Changes to a minibinder against a predicted AAA-ATPase

The target was a predicted AAA-ATPase from Candidatus Kentron sp. TUN, possibly a single domain of it.

Target sequence: MNTIPNQKSKLLAGKPPIGLSDFPRLIREGYAYVDKSLLIQSMLDSPTQVLLLPRTRRFGKTLNLSMLRAFFEHDKPENTEIFRGLAIERAGEEYMAHRGRYPVVFLTLKDVKTLNWDDCLGHLQETIAIEYLRHRDALTGEILMGRERTLFDGICDGTVTSQSAYENSLKNLLTWLERAHGEKGLFRF

Starting binder sequence: MDLEEILKDPEMFVQLIKGGKWRYILINEDGDFMVMGEYDNPFSAVKDFAEKYRKYLEELEKKR

Folding the sequences together gives this model.
């Protein structure tokens, strides 16, 4: 009597991941992966409820951020399969119950390492605008009207130049995404 | 872990917390993290990180 070997293990065998930083692609296409999915457990055991996930230029950190986004982000049912057989699945249903339950705001902070705030400001505003654009389809005219619509569109289009408007923009976005999804997410106030 | 150790290869998150304040977290490659101050907006948190990282780089130059 022969059994089929379990082909999903903690160290997933596969083709070499040359420069790949897209976690869903890495898993779906069978690249080798050193399983660091218990980082998700560490984040969930933290007292924090809100994650703003900066991008990093280094391979391992970028892959981890891609994994965290793929795990938590709402409306991505295609991501359900990529966590099967990983350590986070074995950690328990209390952790897997969080999969896909959160709107995720993704922000690139690469310019934070510059030593000049004035050079940094424009890049941060552009990064926020790009993140706003990612959510345009969810934030329809039924969700945002009047002044809220004007502000959202102005940030998307780069016509808003006020620093104070940008300082509030991520909190506004989180509020609007919570309104659009009808669920509490990682974003708690 | 101390601040100098995590600043060797920092990754930074900014978080909105209860009460409308912001904080940031530094994380290393091992997944260890350090929670940093509270700020009125996320830009102040980013500015604090930039200042601390700049000082760290200056300290490295002195030790060379």
């Amino acid at each position: 009597m022969n059994t089929i070997p379990n082909q999903k293990s903690k160290l997933l065998a596969g083709k070499p991941p040359i420069g790949l930083s897209d976690f869903p692609r890495l898993i779906r296409e069978g690249y080798a992966y050193v399983d660091k999915s218990l980082l998700i457990q560490s984040m969930l055991d933290s007292p924090t409820q809100v994650l703003l996930l900066p991008r990093t230029r280094r391979f391992g950190k970028t892959l981890n951020l891609s994994m965290l986004r793929a795990f938590f982000e709402h409306d991505k049912p295609e991501n359900t399969e990529i966590f099967r057989g990983l350590a986070i699945e074995r950690a328990g249903e209390e952790y897997m119950a969080h999969r896909g339950r959160y709107p995720v705001v993704f922000l690139t902070l690469k310019d934070v390492k510059t030593l000049n705030w004035d050079d940094c400001l424009g890049h941060l505003q552009e990064t926020i605008a790009i993140e706003y654009l990612r959510h345009r389809d969810a934030l329809t005219g039924e969700i945002l009207m009047g002044r809220e619509r004007t502000l959202f569109d102005g940030i998307c289009d780069g016509t808003v130049t006020s620093q104070s408007a940008y300082e509030n923009s991520l909190k506004n976005l989180l509020t609007w995404l919570e309104r659009a999804h009808g669920e509490k997410g990682l974003f708690r106030f | 872990m101390d601040l100098e150790e995590i600043l060797k290869d920092p990754e930074m998150f900014v978080q909105l917390i209860k009460g409308g304040k912001w904080r940031y977290i530094l994380i290393n490659e091992d997944g260890d993290f350090m929670v940093m101050g509270e700020y009125d907006n996320p830009f102040s948190a980013v500015k604090d990180f930039a200042e601390k990282y700049r000082k760290y780089l200056e300290e490295l130059e002195k030790k060379r």

All structures and binding effects described here were computed, and none was measured.

The first trial combined D9->Q, M12->F and R54->K in the binder and was predicted to be tolerated, leaving the starting design as the incumbent. Q9 gave up a salt bridge to target K61, and K54 let go of target L115. In exchange, F12 packed against target L107 and L109, where methionine had only grazed L109. The losses and gains may have cancelled.

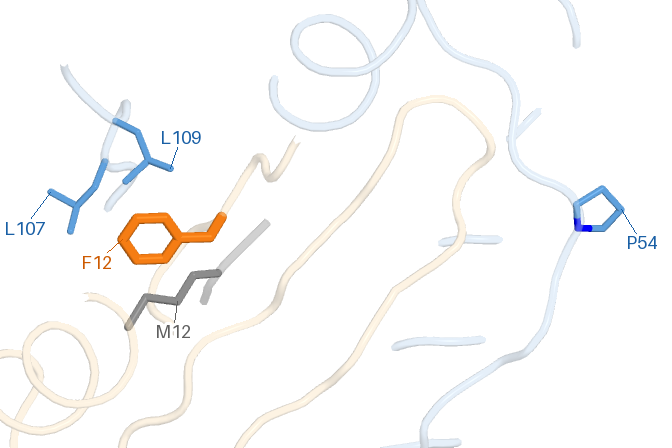
M12->F beside target L107 and L109, with the old side chain in gray, the new one in orange and target residues in blue. Each close-up shows one of several predicted models, with close polar atoms joined by dashes; the text follows the consensus of the predictions, so the two can differ.

F43->K ranked worse and was dropped. From the binder's second helix, F43 had rested against target L121, L124, I128, Y166 and E167, whereas the lysine variant could not be placed with confidence. A charged amine is probably a poor substitute for an aromatic ring in such a greasy patch.

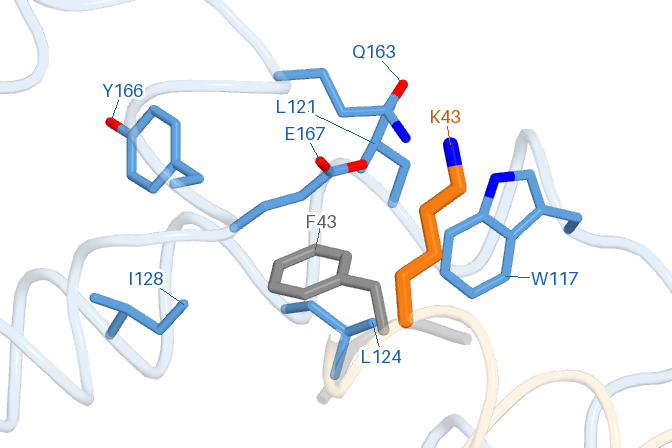
F43->K laid onto the earlier pose, with target L121, L124, I128, Y166 and E167.

L7->M, in the binder's first helix, was predicted to be advantageous and gave a new incumbent. Neither side chain touched the target consistently. Binder F13 picked up target L68, but the contacts do not really explain the gain.

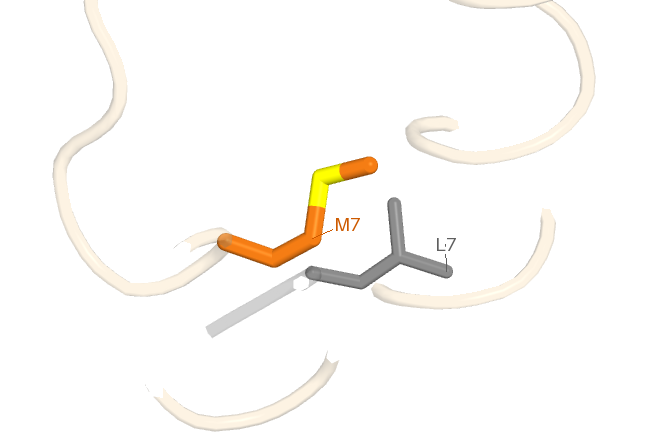
L7->M, with no target residue close enough to be drawn.

Predicted affinity was far lower with Q15->I, L16->K and M36->S together, and the incumbent stayed. Binder L16 had leaned on target F189, Q15 had brushed target M43, L44 and F72, and M36 had made no lasting contact. No reliable pose emerged for the variant. Putting a charge on a hydrophobic contact at position 16 may have hurt, but the changes cannot be separated.

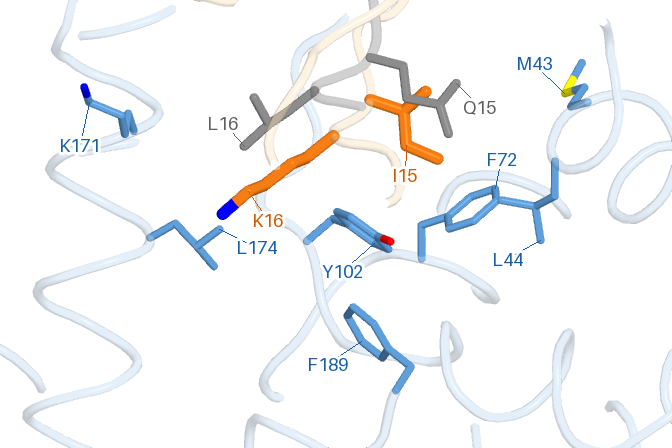
L16->K and Q15->I, with target M43, L44, F72 and F189.

The next trial brought P10->I, M12->L and F13->A, which were predicted to stabilize the complex and were carried forward. The pose shifted. I10 and L12, in the binder's first strand, now made backbone hydrogen bonds to target L109 and L107, pairing with that strand of the target. Proline lacks an amide hydrogen, so its removal plausibly helped. F13 had reached target M43, L65, L68, F72 and V104, while the small A13 sat against F106. The binder's first helix also gained target K113, N116 and W117, although contacts with L170, K171 and F189 were lost. The credit belongs to the set as a whole.

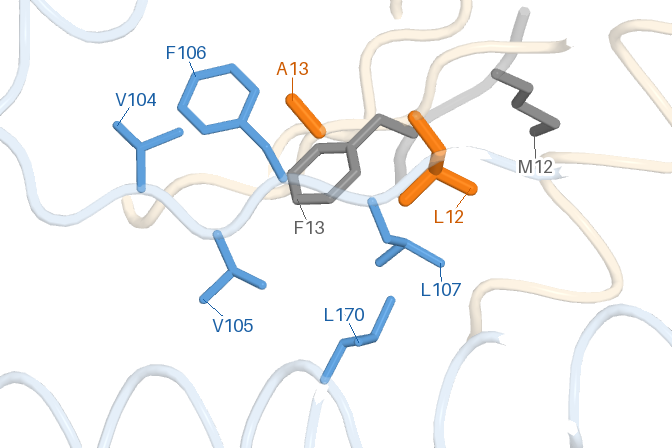
F13->A and M12->L, with the old binder laid onto the new pose near target V104, V105, F106 and L107.

With A13->D, W22->V and M34->F, the design ranked far better and became the incumbent. In the binder's third strand, F34 kept methionine's backbone bond to target L51 and its packing on L39, M43 and L51, and extended to L53. D13 stayed against target F106, and V22 retained K171 but not L174. Binder L16 now met target L174 and E178 and bonded to the backbone of P103, while the salt bridge from D9 to target K61 disappeared. Fuller hydrophobic packing and longer strand pairing could account for the gain, though no change was tested alone.

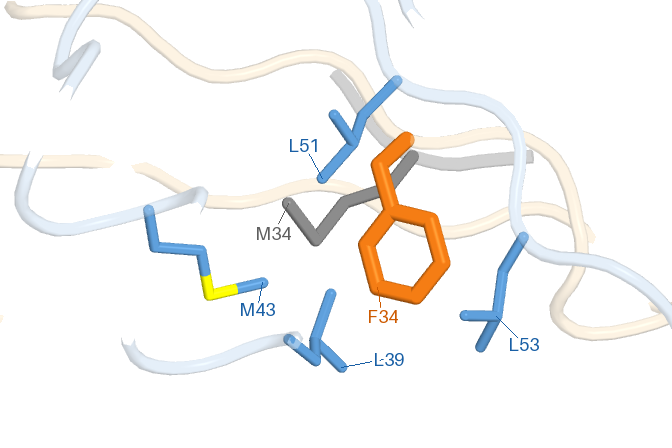
M34->F among target L39, M43, L51 and L53.

E11->R, D30->W and K52->G were predicted to be very damaging and were discarded. Binder E11 had packed on target K61, L65 and T108 and hydrogen bonded to T108. Arginine lost that bond and brought positive charge close to target K61 and K110, a likely source of repulsion. W30 found target R55, but G52 lost V50, and glycine may also have weakened the binder's helix. Backbone bonds from binder D9 and N28 to target K61 went too.

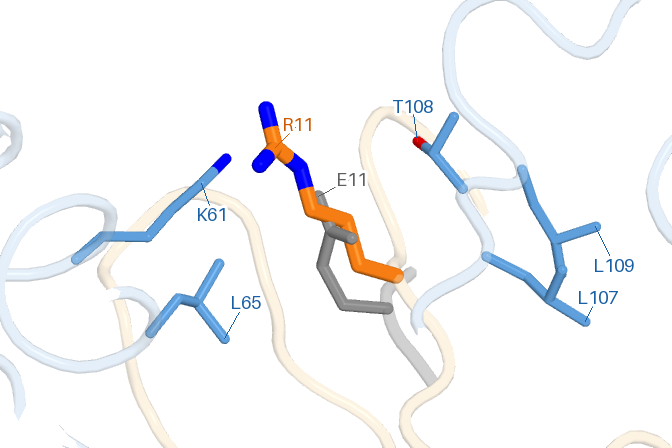
E11->R near target K61, L65 and T108.

On its own, N28->F ranked far worse. This asparagine, in a binder loop, had taken part in a backbone hydrogen bond with target K61, and with phenylalanine the pose became uncertain. A bulky ring may not fit there, or may distort a turn that suits asparagine.

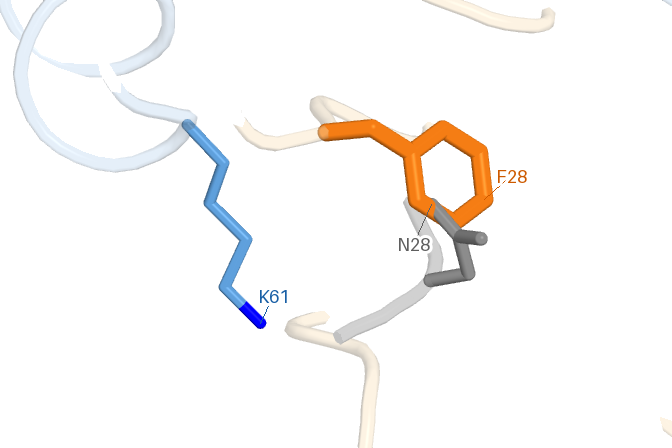
N28->F laid onto the earlier pose beside target K61.

D13->Q, D32->N and V46->A left predicted affinity about the same, so the incumbent was kept. Q13 lay on target F106 as aspartate had. N32 preserved the backbone bond to target L53, and its salt bridge to R55 became simple packing. A46 only skimmed target L124, where valine had packed, and binder F33 lost target L52. Neither that salt bridge nor the valine appeared essential.

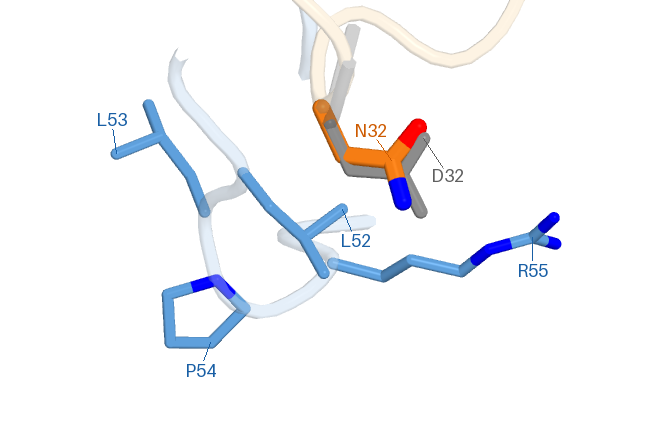
D32->N beside target L53 and R55.

M7->K was predicted to destabilize the complex and was not kept. In the incumbent's pose, binder M7 had come to rest on target C120, whereas lysine lay against K113. Binder D9 gained a salt bridge to target K110 but lost its backbone bonds to K61 and L109. Giving up a nonpolar contact apparently unsettled the start of the neighboring strand.

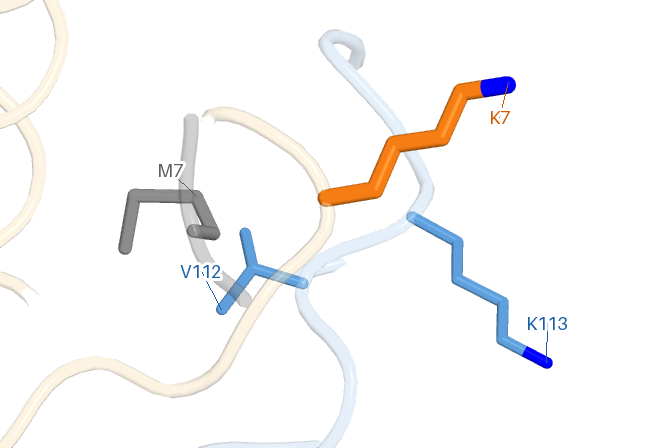
M7->K, with the old binder laid onto the new pose near target V112 and K113.

Predicted affinity fell sharply with N41->Y. Both side chains touched target E167, so the local contacts say little. Farther away, binder D9, E11 and Q15 lost their interactions with target L109, T108 and V104. Residue 41 sits just before the binder's second helix, where asparagine often serves as a cap, so tyrosine may have disturbed how that helix was presented.

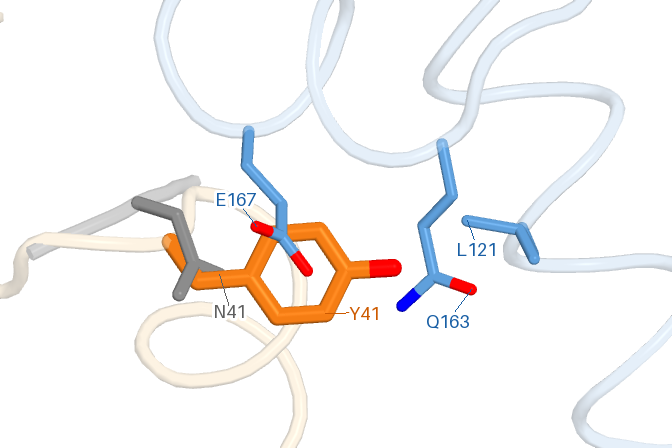
N41->Y near target L121, Q163 and E167.

The combination of L12->P, D13->I and F34->M ranked far worse than the incumbent. P12 still packed on target L107 but lost the backbone bond to it, as expected of proline, and the bond from binder D9 to target L109 also broke. I13 added target L65 and L68, while M34 lost its bond to L51 and touched only V50. Since methionine had paired well at position 34 earlier, the proline is the likelier cause, though it was not isolated.

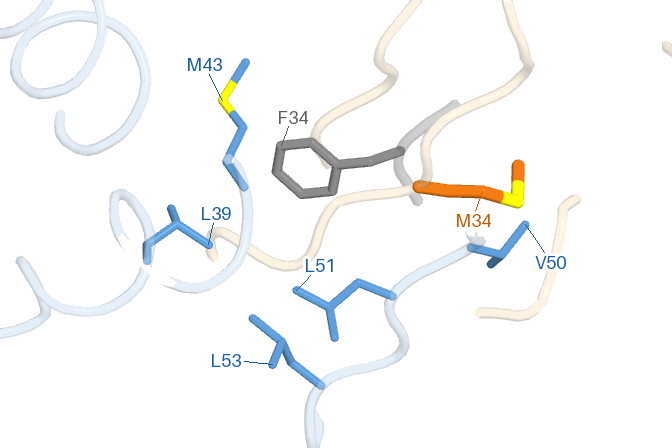
F34->M with target L39, M43, V50, L51 and L53.

F34->I made little predicted difference, and phenylalanine stayed. Isoleucine held the backbone bond to target L51 and the packing on L39 and L53, while giving up the packing on M43 and L51. An aliphatic side chain therefore seemed sufficient, which suggests the earlier large gain did not depend on the aromatic ring itself.

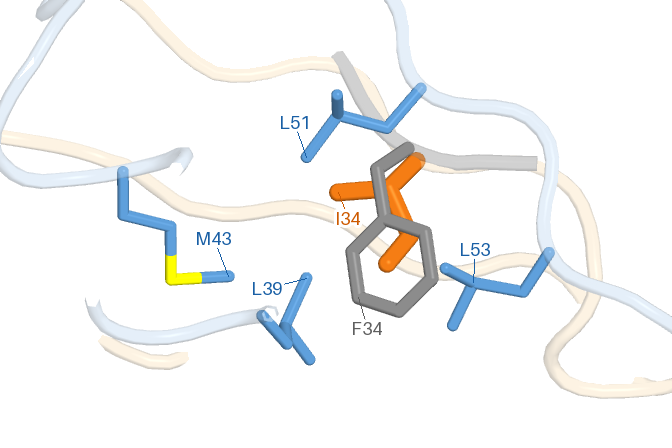
F34->I among target L39, M43, L51 and L53.

L12->K was predicted to be strongly damaging, and no dependable pose was found. Binder L12 had both packed on target L107 and paired with its backbone. Lysine can make the same backbone bonds, so the probable trouble was a charge in a nonpolar site that had accommodated methionine, phenylalanine and leucine.

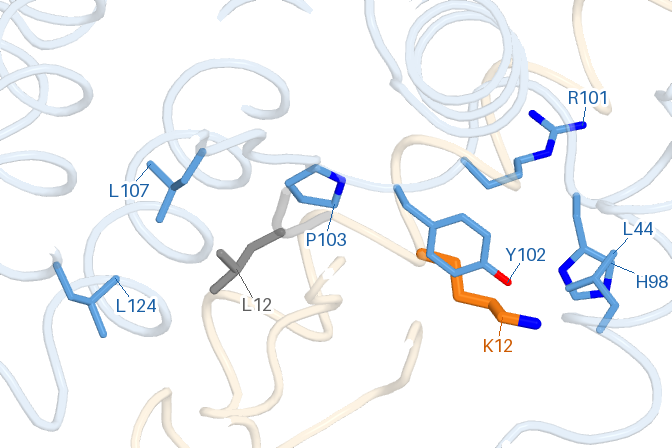
L12->K laid onto the earlier pose, with target residues including P103, L107 and L124.

M36->S, this time alone, ranked far worse. By now binder M36 packed on target M43 and P47 and made a backbone bond to Q49, all of which serine reduced to glancing contact. Binder G37 gained a backbone bond to target P47, but D9 and E11 lost their hold on K61. The long nonpolar side chain probably helped seat the third strand.

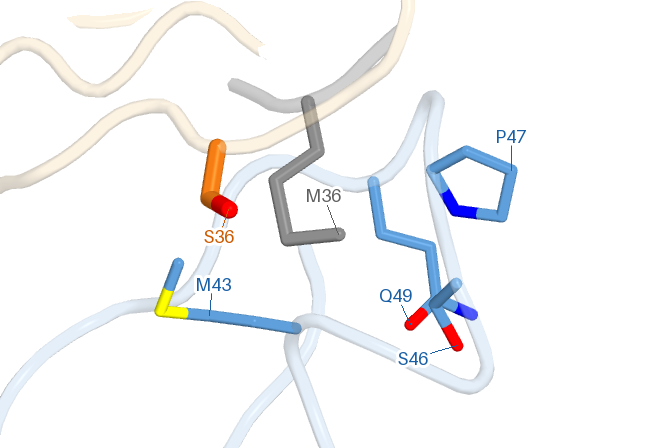
M36->S near target M43, S46, P47 and Q49.

P42->F was predicted to destabilize the complex greatly. At the start of the binder's second helix, proline had nestled against target I128, E167 and L170. Phenylalanine kept L170, reached L124 and made a backbone bond to E167, but lost I128. Binder L3 and M7 also came away from target T114, N116 and C120, suggesting that the larger ring forced the helices to adjust.

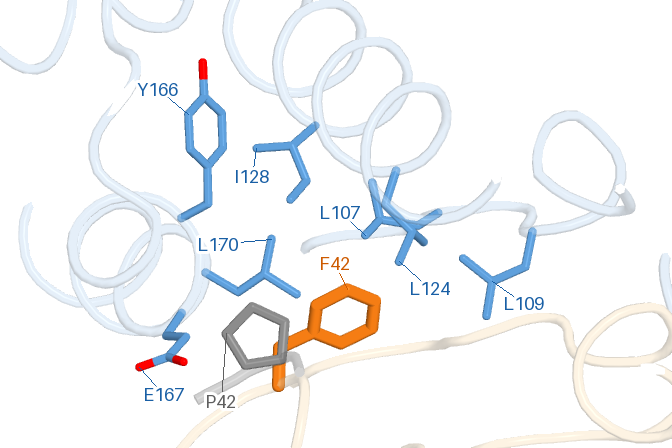
P42->F among target L124, I128, E167 and L170.

E38->D was predicted to be tolerated, without displacing the incumbent. Binder E38 had no persistent contact, and aspartate merely brushed target T48. Binder L12 and V46 picked up target L109 and W117 to no evident benefit. Shortening a peripheral acid would be expected to matter little.

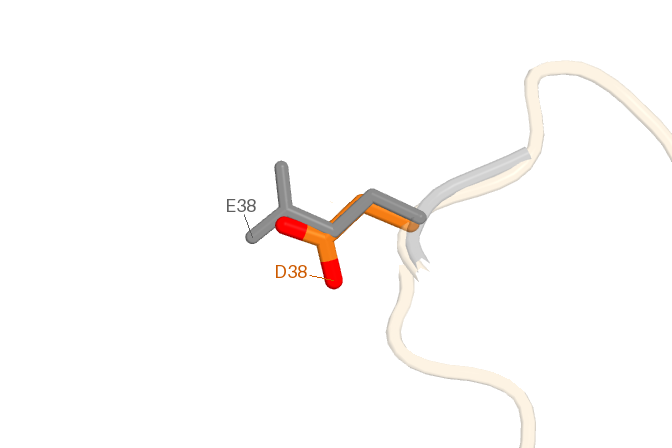
E38->D, with no target residue near enough to be shown.

Predicted affinity was lower with E11->L, L16->A and N41->T, and they were set aside. L11 kept target L65 but lost K61 and the hydrogen bond to T108. A16 left target P103, L174 and E178 for R188 and F189, while binder Q15 and I17 came off target V104 and Y102. T41 still touched target E167. The far end of the first strand seems to have peeled from its partner, though no single change can be blamed.

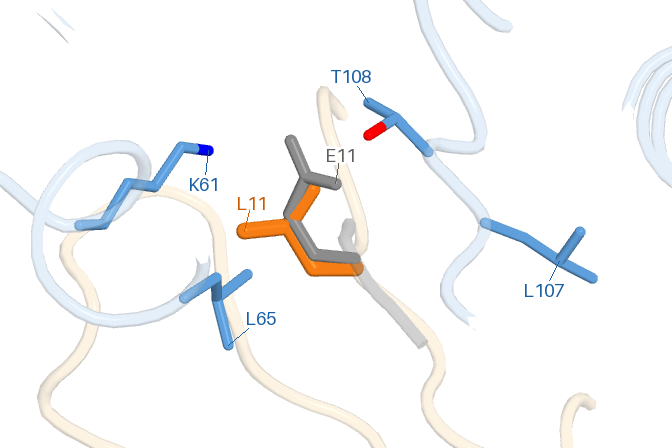
E11->L near target K61, L65 and T108.

The best design was the incumbent from the sixth trial, which ranked far better than the start and had a confidently predicted interface. It carried L7->M, P10->I, M12->L, F13->D (by way of alanine), W22->V and M34->F.

Best design: MDLEEIMKDIELDVQLIKGGKVRYILINEDGDFFVMGEYDNPFSAVKDFAEKYRKYLEELEKKR

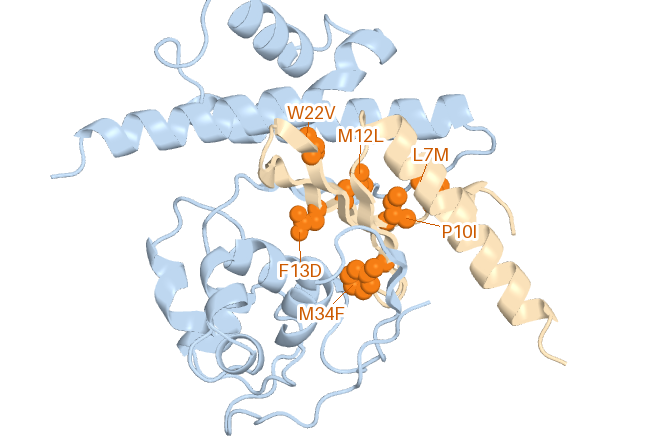
The whole final complex, with the target in pale blue, the binder in pale orange and the side chains that differ from the start as orange spheres.

For this target, the predictions favor a binder that pairs with exposed strand edges and covers the adjoining hydrophobic surface. Binder residues 9 to 16 run along target L109 to P103, and residues 32 to 36 along target L53 to Q49. The favored side chains are nonpolar ones at binder 7, 12 and 36, phenylalanine or isoleucine at 34, compact proline at 42, and phenylalanine at 43 against target L121, L124 and Y166. Asparagine is preferred at 28 and 41. Glutamate at 11, near target K61 and T108, and leucine at 16 also look worth keeping, though that evidence comes from combined changes. Binder positions 13, 32, 38 and 46 appear more forgiving. The predictions argue against lysine at 7, 12 or 43, serine at 36 and aromatic bulk at 28, 41 or 42, and, less directly, against positive charge at 11 or proline within the paired first strand.